# Fitting an antibody to a mixed hydrophobic and acidic site on Immunity protein 26

The site on Immunity protein 26, from Pasteurellaceae, poses a mixed chemical problem. Hydrophobic side chains lie alongside acidic ones and loops with accessible backbone groups. A binder has to cover the greasy parts while replacing the hydrogen bonds that the polar parts would otherwise make with water.

Target sequence: MKKIQFKEGDLFFINDIKVGKKVFSFENKYRLGKLIYISSLFKDMIGFIPSEDTFNTIPENLNEIKFLENVIYTGNSELKNSNWKIIGYQNITNNEITLTKRRVANAIMIKDDEIRICTDDDYKKYKNQGIAGLAAVHYLLTNI

Starting antibody Fv: VH: EVQLVESGGGLVQPGGSLRLSCAASEFTISNKSMSWVRQAPGKGLEWVSVIYDDGTTHYADSVKGRFTISRDSSKNTLYLQMNSLRAEDTAVYYCARLIFGIGLVYWGQGTLVTVSS VL: DIQMTQPPSPLFASVGDRVTITCRASQSIGDYLAWYQQKPGKAPKLLIYKTGGLMSGVPSRFSGSGSETEFTLTISSLQPDDFATYYCQQLYSAPYTFGQGTKVEIK

Modelled complex:
């Protein structure tokens, strides 16, 4: 039986990102991630929410960690290679599931489920949500 | 796992009628865009019909006026009513879930309709 | 109706080859183009959405590119599992027409 590397609800430490030989450092201002979405429809896609606070090291008390409501959609490589180490777990709330509401192509989706075809107002409100590369993830996390 | 299971195919004479069913599991078919696609033996795929999330419909010209797509939310089932059947309607009929702008993301196994004297 | 054209078929190739399958639309469809793989006796499988997005379970050797009226599916290094028929489909406007298909056969 193959070991499950990560699951929805896992908390992880977002370490410095390496892309080739380039290092995108968080300079001792590290965020935690909460994994709220693992896609079974789109290749290697995950969605996570970052912690409100930054930390120098892995914090001792994970129960008091608050998370932002902005979902970052990216590939699963940093979780698979354990650079983003799993450090704990929190149940996912119904509110957190609804944070995955986004536009993909001409559909409004929550996680992998299409809830409607885009209306004219939806096209104005929602940009097409793609998958962020690791350099873009670093940019997003440092410009909160 | 999402499953779509077609049924109701078989042998029918020209001018006859047949209703295909597609039972869905692991998602609620109401308010979802659904499509029928057919494939004549040894031929390519032909799009047949769509029912959108709001219940509006669209048909290929080759079946317009003869075929009707519908769904029954209480049975979680998609239908294709096929009237005035012709030999050229002979095909495997697939139901599929459409996510608009993305494509046909889940397909059934298909059901064979043979229109022959 | 938007016509989708896939020449040539069949396409003969060997394991390890780079394979490129083309698809042309009779009018602009933006990037609303999907690719499907079908093996004998099986339902088609969606591989690529919106010209270049990969579906889950699709190997990274598959890629798509193009825009407007001209599109390509590329298999960077053909594997034995890739001998199949490939269809493009436009999703710009109903009727959501398919190309005729391109069968990739062993050389």
């Amino acid at each position: 039986m193959k070991k499950i590397q990560f699951k929805e609800g896992d908390l992880f430490f977002i370490n410095d990102i390496k892309v080739g030989k380039k290092v995108f450092s968080f300079e001792n201002k590290y965020r935690l991630g909460k994994l709220i979405y693992i896609s079974s429809l789109f290749k290697d896609m995950i969605g996570f929410i970052p912690s409100e606070d930054t930390f120098n090291t892995i914090p001792e008390n994970l129960n008091e960690i608050k998370f932002l409501e902005n979902v970052i959609y990216t590939g699963n490589s940093e979780l698979k290679n354990s650079n983003w180490k799993i450090i704990g777990y929190q149940n996912i709330t119904n509110n957190e599931i609804t944070l995955t509401k986004r536009r993909v192509a001409n559909a409004i989706m929550i996680k992998d489920d299409e809830i409607r075809i885009c209306t004219d107002d939806d096209y104005k409100k929602y940009k097409n949500q793609g998958i962020a590369g690791l350099a873009a993830v670093h940019y997003l996390l440092t410009n909160i | 796992e999402v499953q779509l299971v077609e049924s109701g195919g078989g042998l029918v004479q020209p001018g006859g009628s047949l209703r295909l069913s597609c039972a869905a599991s692991e998602f609620t078919i109401s308010n979802k865009s659904m499509s029928w696609v057919r494939q004549a033996p040894g031929k390519g795929l032909e799009w047949v019909s769509v029912i959108y999330d709001d219940g509006t419909t669209h048909y290929a010209d080759s079946v317009k006026g003869r075929f009707t797509i519908s769904r029954d939310s209480s049975k979680n089932t998609l239908y294709l009513q096929m009237n005035s059947l012709r030999a050229e309607d002979t095909a495997v009929y697939y139901c599929a879930r459409l996510i608009f702008g993305i494509g046909l993301v889940y397909w059934g196994q298909g059901t064979l309709v043979t229109v022959s004297s | 109706d938007i016509q989708m054209t896939q020449p040539p078929s069949p396409l003969f190739a060997s394991v390890g080859d780079r394979v490129t399958i083309t698809c042309r639309a009779s009018q602009s469809i933006g990037d609303y183009l999907a690719w499907y793989q079908q093996k004998p006796g099986k339902a088609p499988k969606l591989l690529i959405y919106k010209t270049g997005g990969l579906m889950s379970g699709v190997p990274s050797r598959f890629s798509g590119s193009g825009s407007e009226t001209e599109f390509t599916l590329t298999i960077s290094s053909l594997q034995p599992d890739d001998f199949a028929t490939y269809y493009c489909q436009q999703l710009y406007s109903a009727p959501y027409t398919f190309g005729q298909g391109t069968k990739v056969e062993i050389k």

Every structure and binding outcome here is a computed prediction, with no experimental affinity data behind it. Residues are numbered sequentially along each chain, not by an antibody numbering scheme.

In the starting model, heavy-chain K32 and R97 form salt bridges with target D113. The heavy-chain CDR-H3 loop reaches target L41, F42, V104, N106, E114 and I117, while light-chain CDR-L2 follows the target loop from L41 to K43. Each design is built on the current lead and compared with it.

## Design 1: light-chain G30S and Y92K

Light-chain G30 in CDR-L1 and Y92 in CDR-L3 make no persistent contact with the target. With G30S and Y92K together, predicted affinity goes up, and this design becomes the current lead.

Neither new residue makes a persistent contact either, so the interface does not explain the gain. An effect on loop shape or overall charge is possible, but neither mutation can be credited alone.

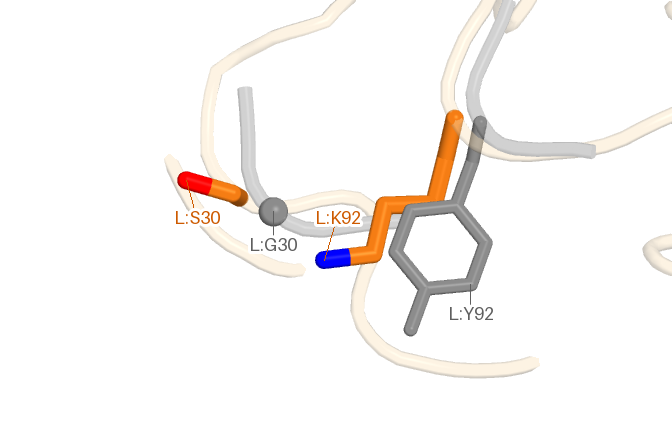
Light-chain G30S and Y92K, with old side chains in gray and new ones in orange; target residues, blue in these close-ups, are too distant to appear here. Throughout, dashed lines are the polar contacts of just the one model drawn; the text counts only contacts that most of the models share.

## Design 2: heavy-chain S33H and light-chain L54Y

Heavy-chain S33 only grazes target E114 and I117. Light-chain L54 rests against target K43 and shares a backbone hydrogen bond with it. If S33H and L54Y are introduced, the predicted verdict for binding is a large impairment, so the current lead stays.

H33 hydrogen-bonds to target E114 and contacts I117, while Y54 keeps the leucine's interactions. However, heavy-chain K32 loses its hydrogen bond to the target E114 backbone, and heavy-chain D53 loses its hold on I117. The histidine may displace its neighbors, although the tyrosine could also contribute.

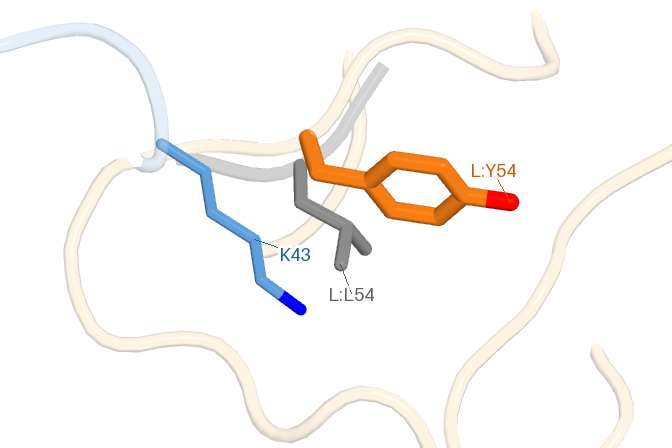
Light-chain L54Y beside target K43.

## Design 3: heavy-chain S33N and D53G

Heavy-chain S33 again starts at the edge of target E114 and I117. Heavy-chain D53, in CDR-H2, lies against I117 and hydrogen-bonds to its backbone. The S33N and D53G variant's predicted engagement with the target fades, and both mutations are dropped.

N33 gains a hydrogen bond to target E114 and contact with I117, but G53 has no lasting contact. The new interactions may not repay the loss of the aspartate's.

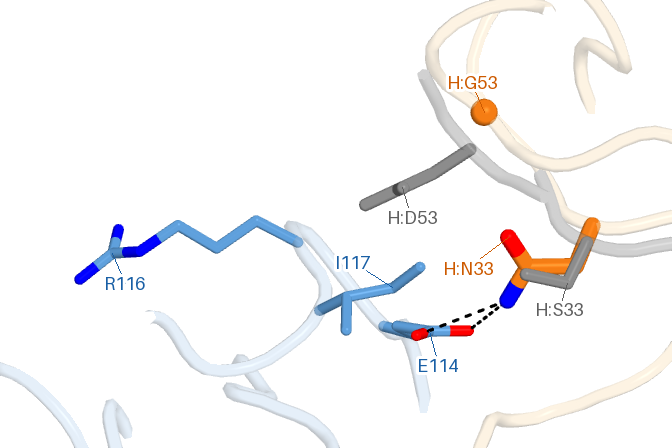
Heavy-chain S33N and D53G with target E114, R116 and I117.

## Design 4: light-chain Y32W and S56T

Light-chain Y32 sits against target N106 and hydrogen-bonds to it. Light-chain S56 touches target L41 and bonds to the backbone of S40 and L41. According to the structural model, Y32W with S56T greatly decreases binding, leaving the current lead in place.

T56 extends its hydrogen bonding along the target backbone from S40 to K43, and heavy-chain Y106 gains contact with L41. But W32, lacking the tyrosine hydroxyl, touches target N106 without bonding to it. Backbone bonds from heavy-chain F100 to N106 and heavy-chain K32 to E114 also disappear. These losses plausibly outweigh the gains.

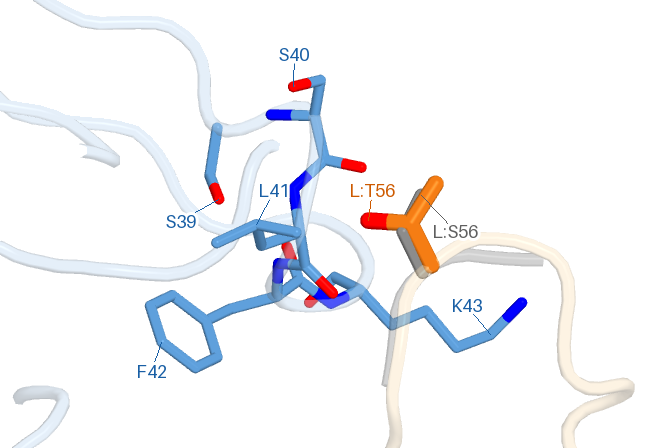
Light-chain S56T with target S39, S40, L41, F42 and K43.

## Design 5: heavy-chain F100Y and I102S

In CDR-H3, heavy-chain F100 contacts target N106 and I117 and shares a backbone hydrogen bond with N106. Heavy-chain I102 nestles against target F42 and V104. With F100Y and I102S, predicted affinity goes sharply down, and neither is kept.

Y100 retains the old contacts and adds a backbone hydrogen bond to target E114, whereas S102 merely brushes V104 and A105. Nearby contacts rearrange, and heavy-chain K32 loses its bond to E114. A small polar serine covers hydrophobic surface poorly, making it the likelier cause, though the pair does not isolate it.

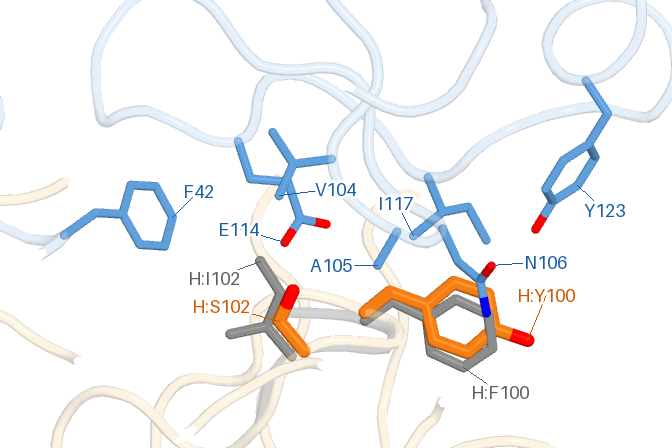
Heavy-chain F100Y and I102S with target residues including F42, V104, N106, E114 and I117.

## Design 6: heavy-chain F100Q

Heavy-chain F100, which spans target N106 and I117, now changes alone. If F100Q is introduced, the predicted verdict for binding is improvement. The design becomes the current lead, carrying light-chain G30S and Y92K with it.

Q100 keeps both contacts and the backbone hydrogen bond to target N106, so an aromatic ring appears unnecessary. A flexible amide may suit this partly polar setting, but no new contact accounts for the gain.

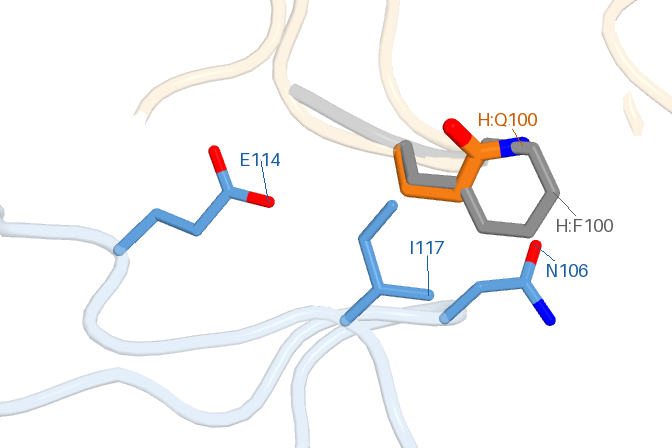
Heavy-chain F100Q with target N106, E114 and I117.

## Design 7: heavy-chain L98D and I99L

Heavy-chain L98 scarcely reaches target E114, while heavy-chain I99 lies against M109 and E114. The L98D and I99L variant's predicted engagement remains about steady, so the current lead is retained.

D98 stays peripheral and L99 keeps the isoleucine's partners, which may explain the tolerance. Heavy-chain D53 comes close to the like-charged target E114, and heavy-chain Q100 loses its close fit against N106, without an evident net cost.

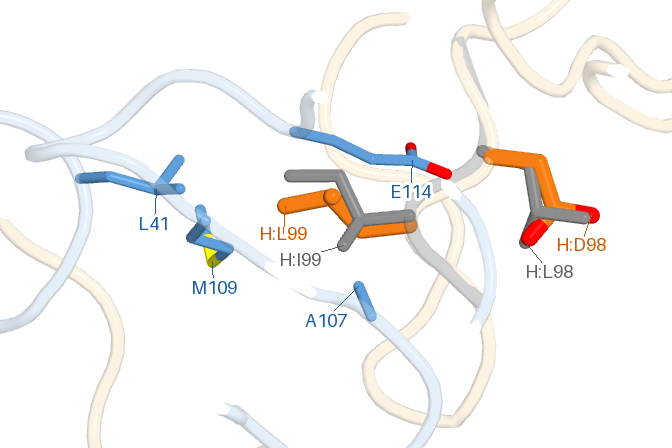
Heavy-chain L98D and I99L with target L41, A107, M109 and E114.

## Design 8: heavy-chain G101D

Heavy-chain G101, in CDR-H3, lightly touches target A105 and N106. According to the structural model, G101D greatly decreases binding, and it is not carried forward.

The model cannot place this antibody reliably, so there are no new contacts to interpret. Glycine needs little room and allows backbone angles that other residues resist, and either property could matter here.

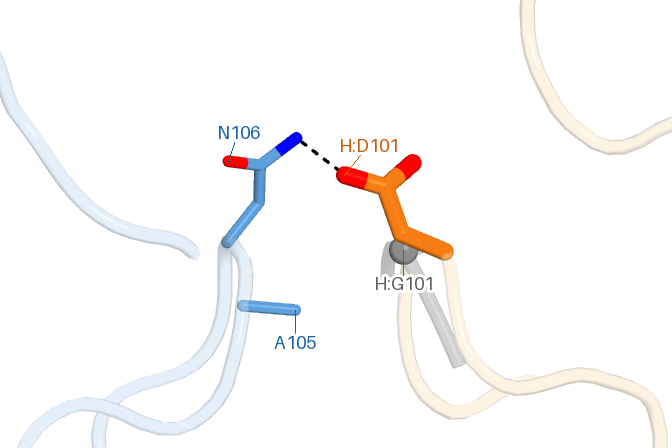
Heavy-chain G101D near target A105 and N106.

## Design 9: heavy-chain D53Y and I102V

Heavy-chain D53 contacts target I117 and bonds to its backbone, while heavy-chain I102 covers F42 and V104. With D53Y and I102V, predicted affinity goes down, and the current lead stands.

Y53 lies against target R116 and I117 without the hydrogen bond, and the shorter V102 only skims F42, V104 and A105. The light chain gains contact with A105 and F42, but heavy-chain K32 and I99 lose interactions with E114. Both mutations give up something seemingly useful, so either could be responsible.

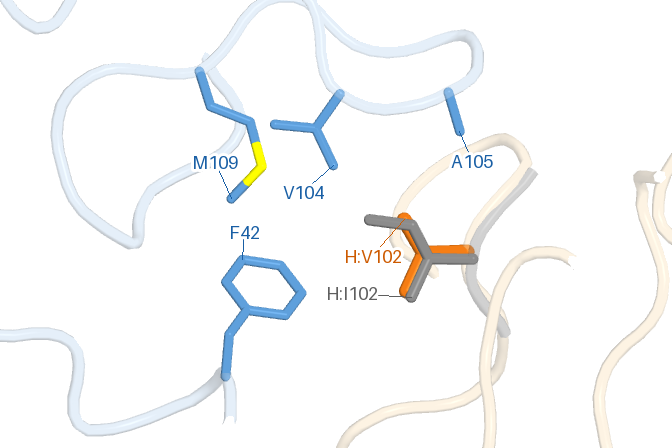
Heavy-chain I102V with target F42, V104, A105 and M109.

## Design 10: heavy-chain G101H

This design returns to heavy-chain G101, at the margin of target A105 and N106. If G101H is introduced, the predicted verdict for binding is severe impairment, and the glycine stays.

No dependable binding arrangement emerges. Histidine is mostly neutral, so its resemblance to aspartate in outcome suggests a problem of space or backbone shape more than charge.

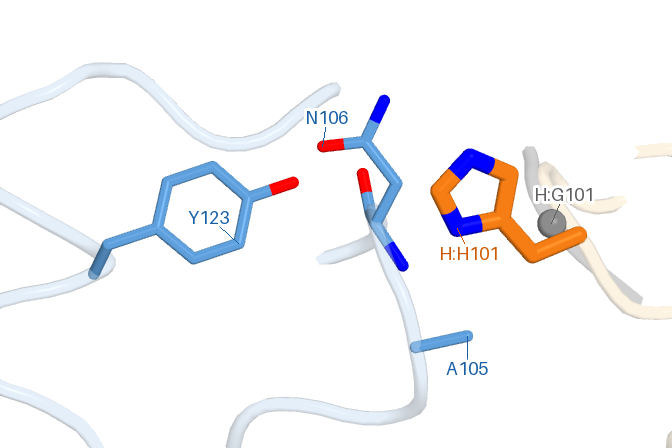
Heavy-chain G101H with target A105, N106 and Y123.

## Design 11: heavy-chain G101E and light-chain Y49W

Heavy-chain G101 borders target A105 and N106, and light-chain Y49, a framework residue, leans against target F42. The G101E and Y49W variant's predicted engagement fades drastically, and both are discarded.

The modelled complex is too uncertain to read. Losing the glycine could suffice, given the earlier single mutations, so little can be concluded about the tryptophan.

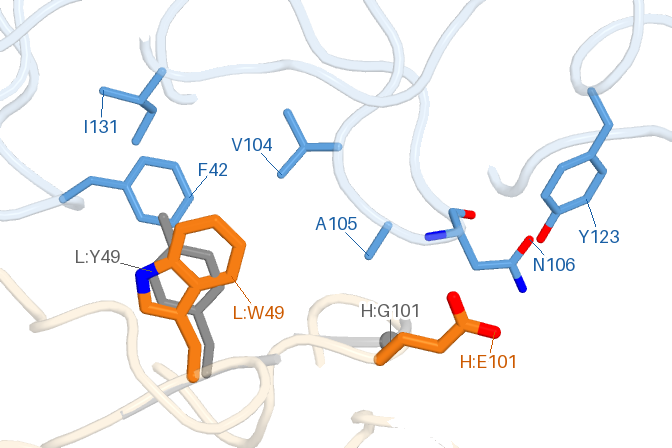
Heavy-chain G101E and light-chain Y49W with target residues including F42, V104, A105 and N106.

## Design 12: heavy-chain I102W and light-chain Y32H

Heavy-chain I102 fits against target F42 and V104, and light-chain Y32 touches and hydrogen-bonds to target N106. According to the structural model, I102W with Y32H strongly decreases binding. The current lead is unchanged.

The antibody's placement is again unreliable. Tryptophan may be too bulky for the isoleucine's space, and histidine may fall short of the tyrosine's reach, but these effects cannot be separated.

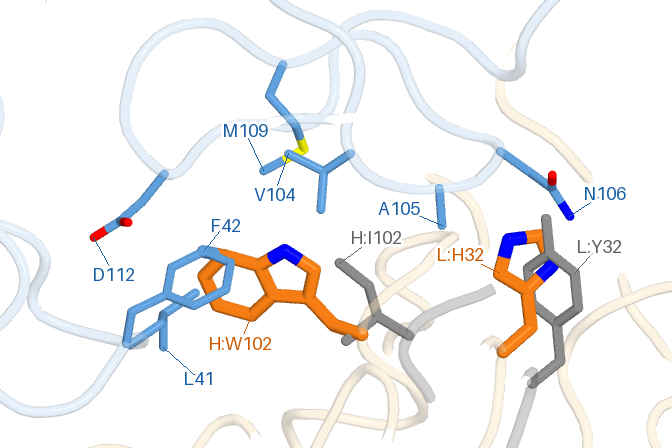
Heavy-chain I102W and light-chain Y32H with target residues including L41, F42, V104 and N106.

## Design 13: heavy-chain G101L and light-chain S56T

Heavy-chain G101 skirts target A105 and N106. In the current lead, light-chain S56 contacts target L41 and F42 and shares a backbone bond with L41. With G101L and S56T, predicted affinity drops steeply, and neither is adopted.

The model settles on no trustworthy complex. Acidic, aromatic and aliphatic replacements for G101 all share this result, consistent with a need for glycine itself. S56T is never tested alone, so its effect remains unknown.

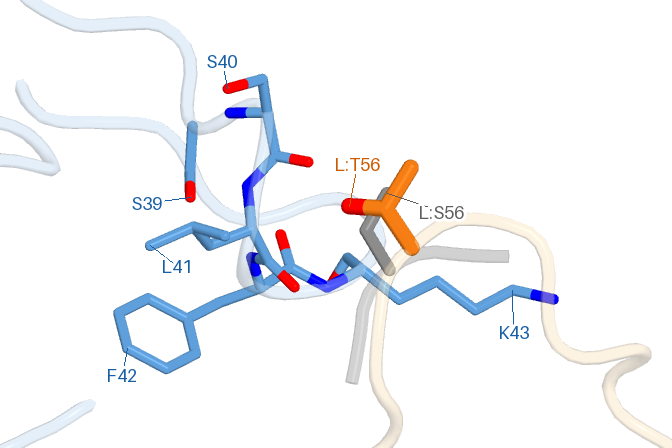
Light-chain S56T beside the target segment from S39 to K43.

## Design 14: heavy-chain Y52N

Heavy-chain Y52, in CDR-H2, rests against target I117. If Y52N is introduced, the predicted verdict for binding is improvement, making this design the current lead.

N52 still contacts target I117. Heavy-chain R97 now forms a salt bridge with E114 as well as D113, and heavy-chain K32 gains close contact with E114. The smaller side chain may let these basic residues settle nearer the acidic pair.

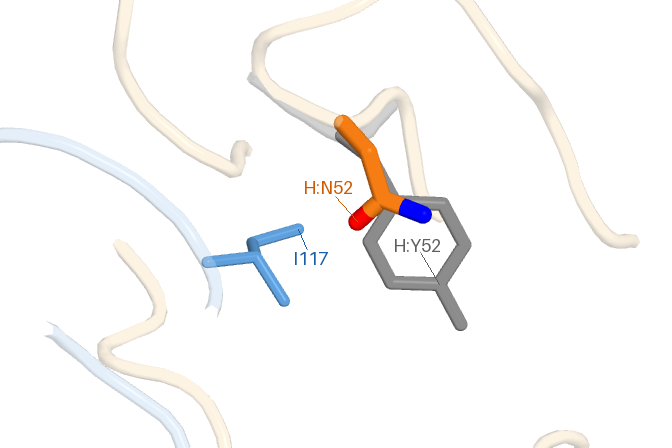
Heavy-chain Y52N beside target I117.

## The final design

Design 14 is the best overall, combining heavy-chain Y52N and F100Q with light-chain G30S and Y92K. Its predicted binding is far better than that of the starting antibody, and its interface is modelled with confidence.

Final sequence: VH: EVQLVESGGGLVQPGGSLRLSCAASEFTISNKSMSWVRQAPGKGLEWVSVINDDGTTHYADSVKGRFTISRDSSKNTLYLQMNSLRAEDTAVYYCARLIQGIGLVYWGQGTLVTVSS VL: DIQMTQPPSPLFASVGDRVTITCRASQSISDYLAWYQQKPGKAPKLLIYKTGGLMSGVPSRFSGSGSETEFTLTISSLQPDDFATYYCQQLKSAPYTFGQGTKVEIK

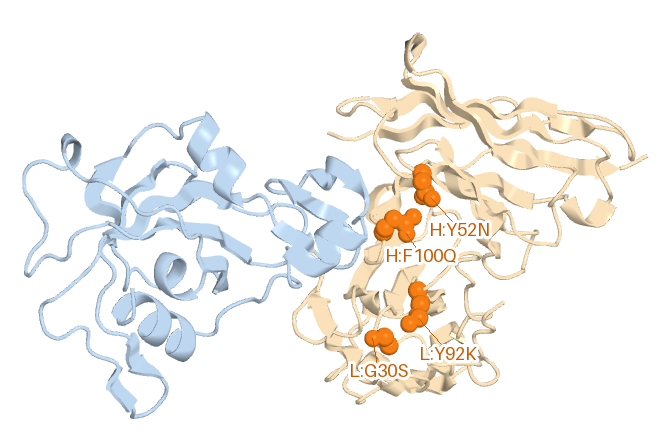
The final complex, with the target in pale blue, the antibody in pale orange and side chains that differ from the start as orange spheres.

## What this target wants from a binder

The predictions favor basic side chains at heavy-chain 32 and 97, facing target D113 and E114. They also favor preserving the bond from heavy-chain K32 to the E114 backbone, which several designs with weaker predicted binding lose. Beside target I117, asparagine at heavy-chain 52 and glutamine at 100 are preferred to the original aromatic rings.

Hydrophobic coverage comes from heavy-chain I102 at target F42 and V104, heavy-chain V105 at L41, and light-chain Y49 and M55 around F42. Light-chain L54, S56 and V58 supply backbone hydrogen bonds to target L41 and K43. The models favor keeping I102 medium-sized and aliphatic, heavy-chain D53 bonded to the I117 backbone, and light-chain Y32 bonded to N106, although those three positions change only in paired mutations. Light-chain S30 and K92 are favored together for reasons the contacts do not reveal.

The clearest thing to avoid is replacing heavy-chain G101, despite how little of the target it touches. More generally, the predictions give no reason to accept extra bulk or a new hydrogen bond at the expense of established interactions.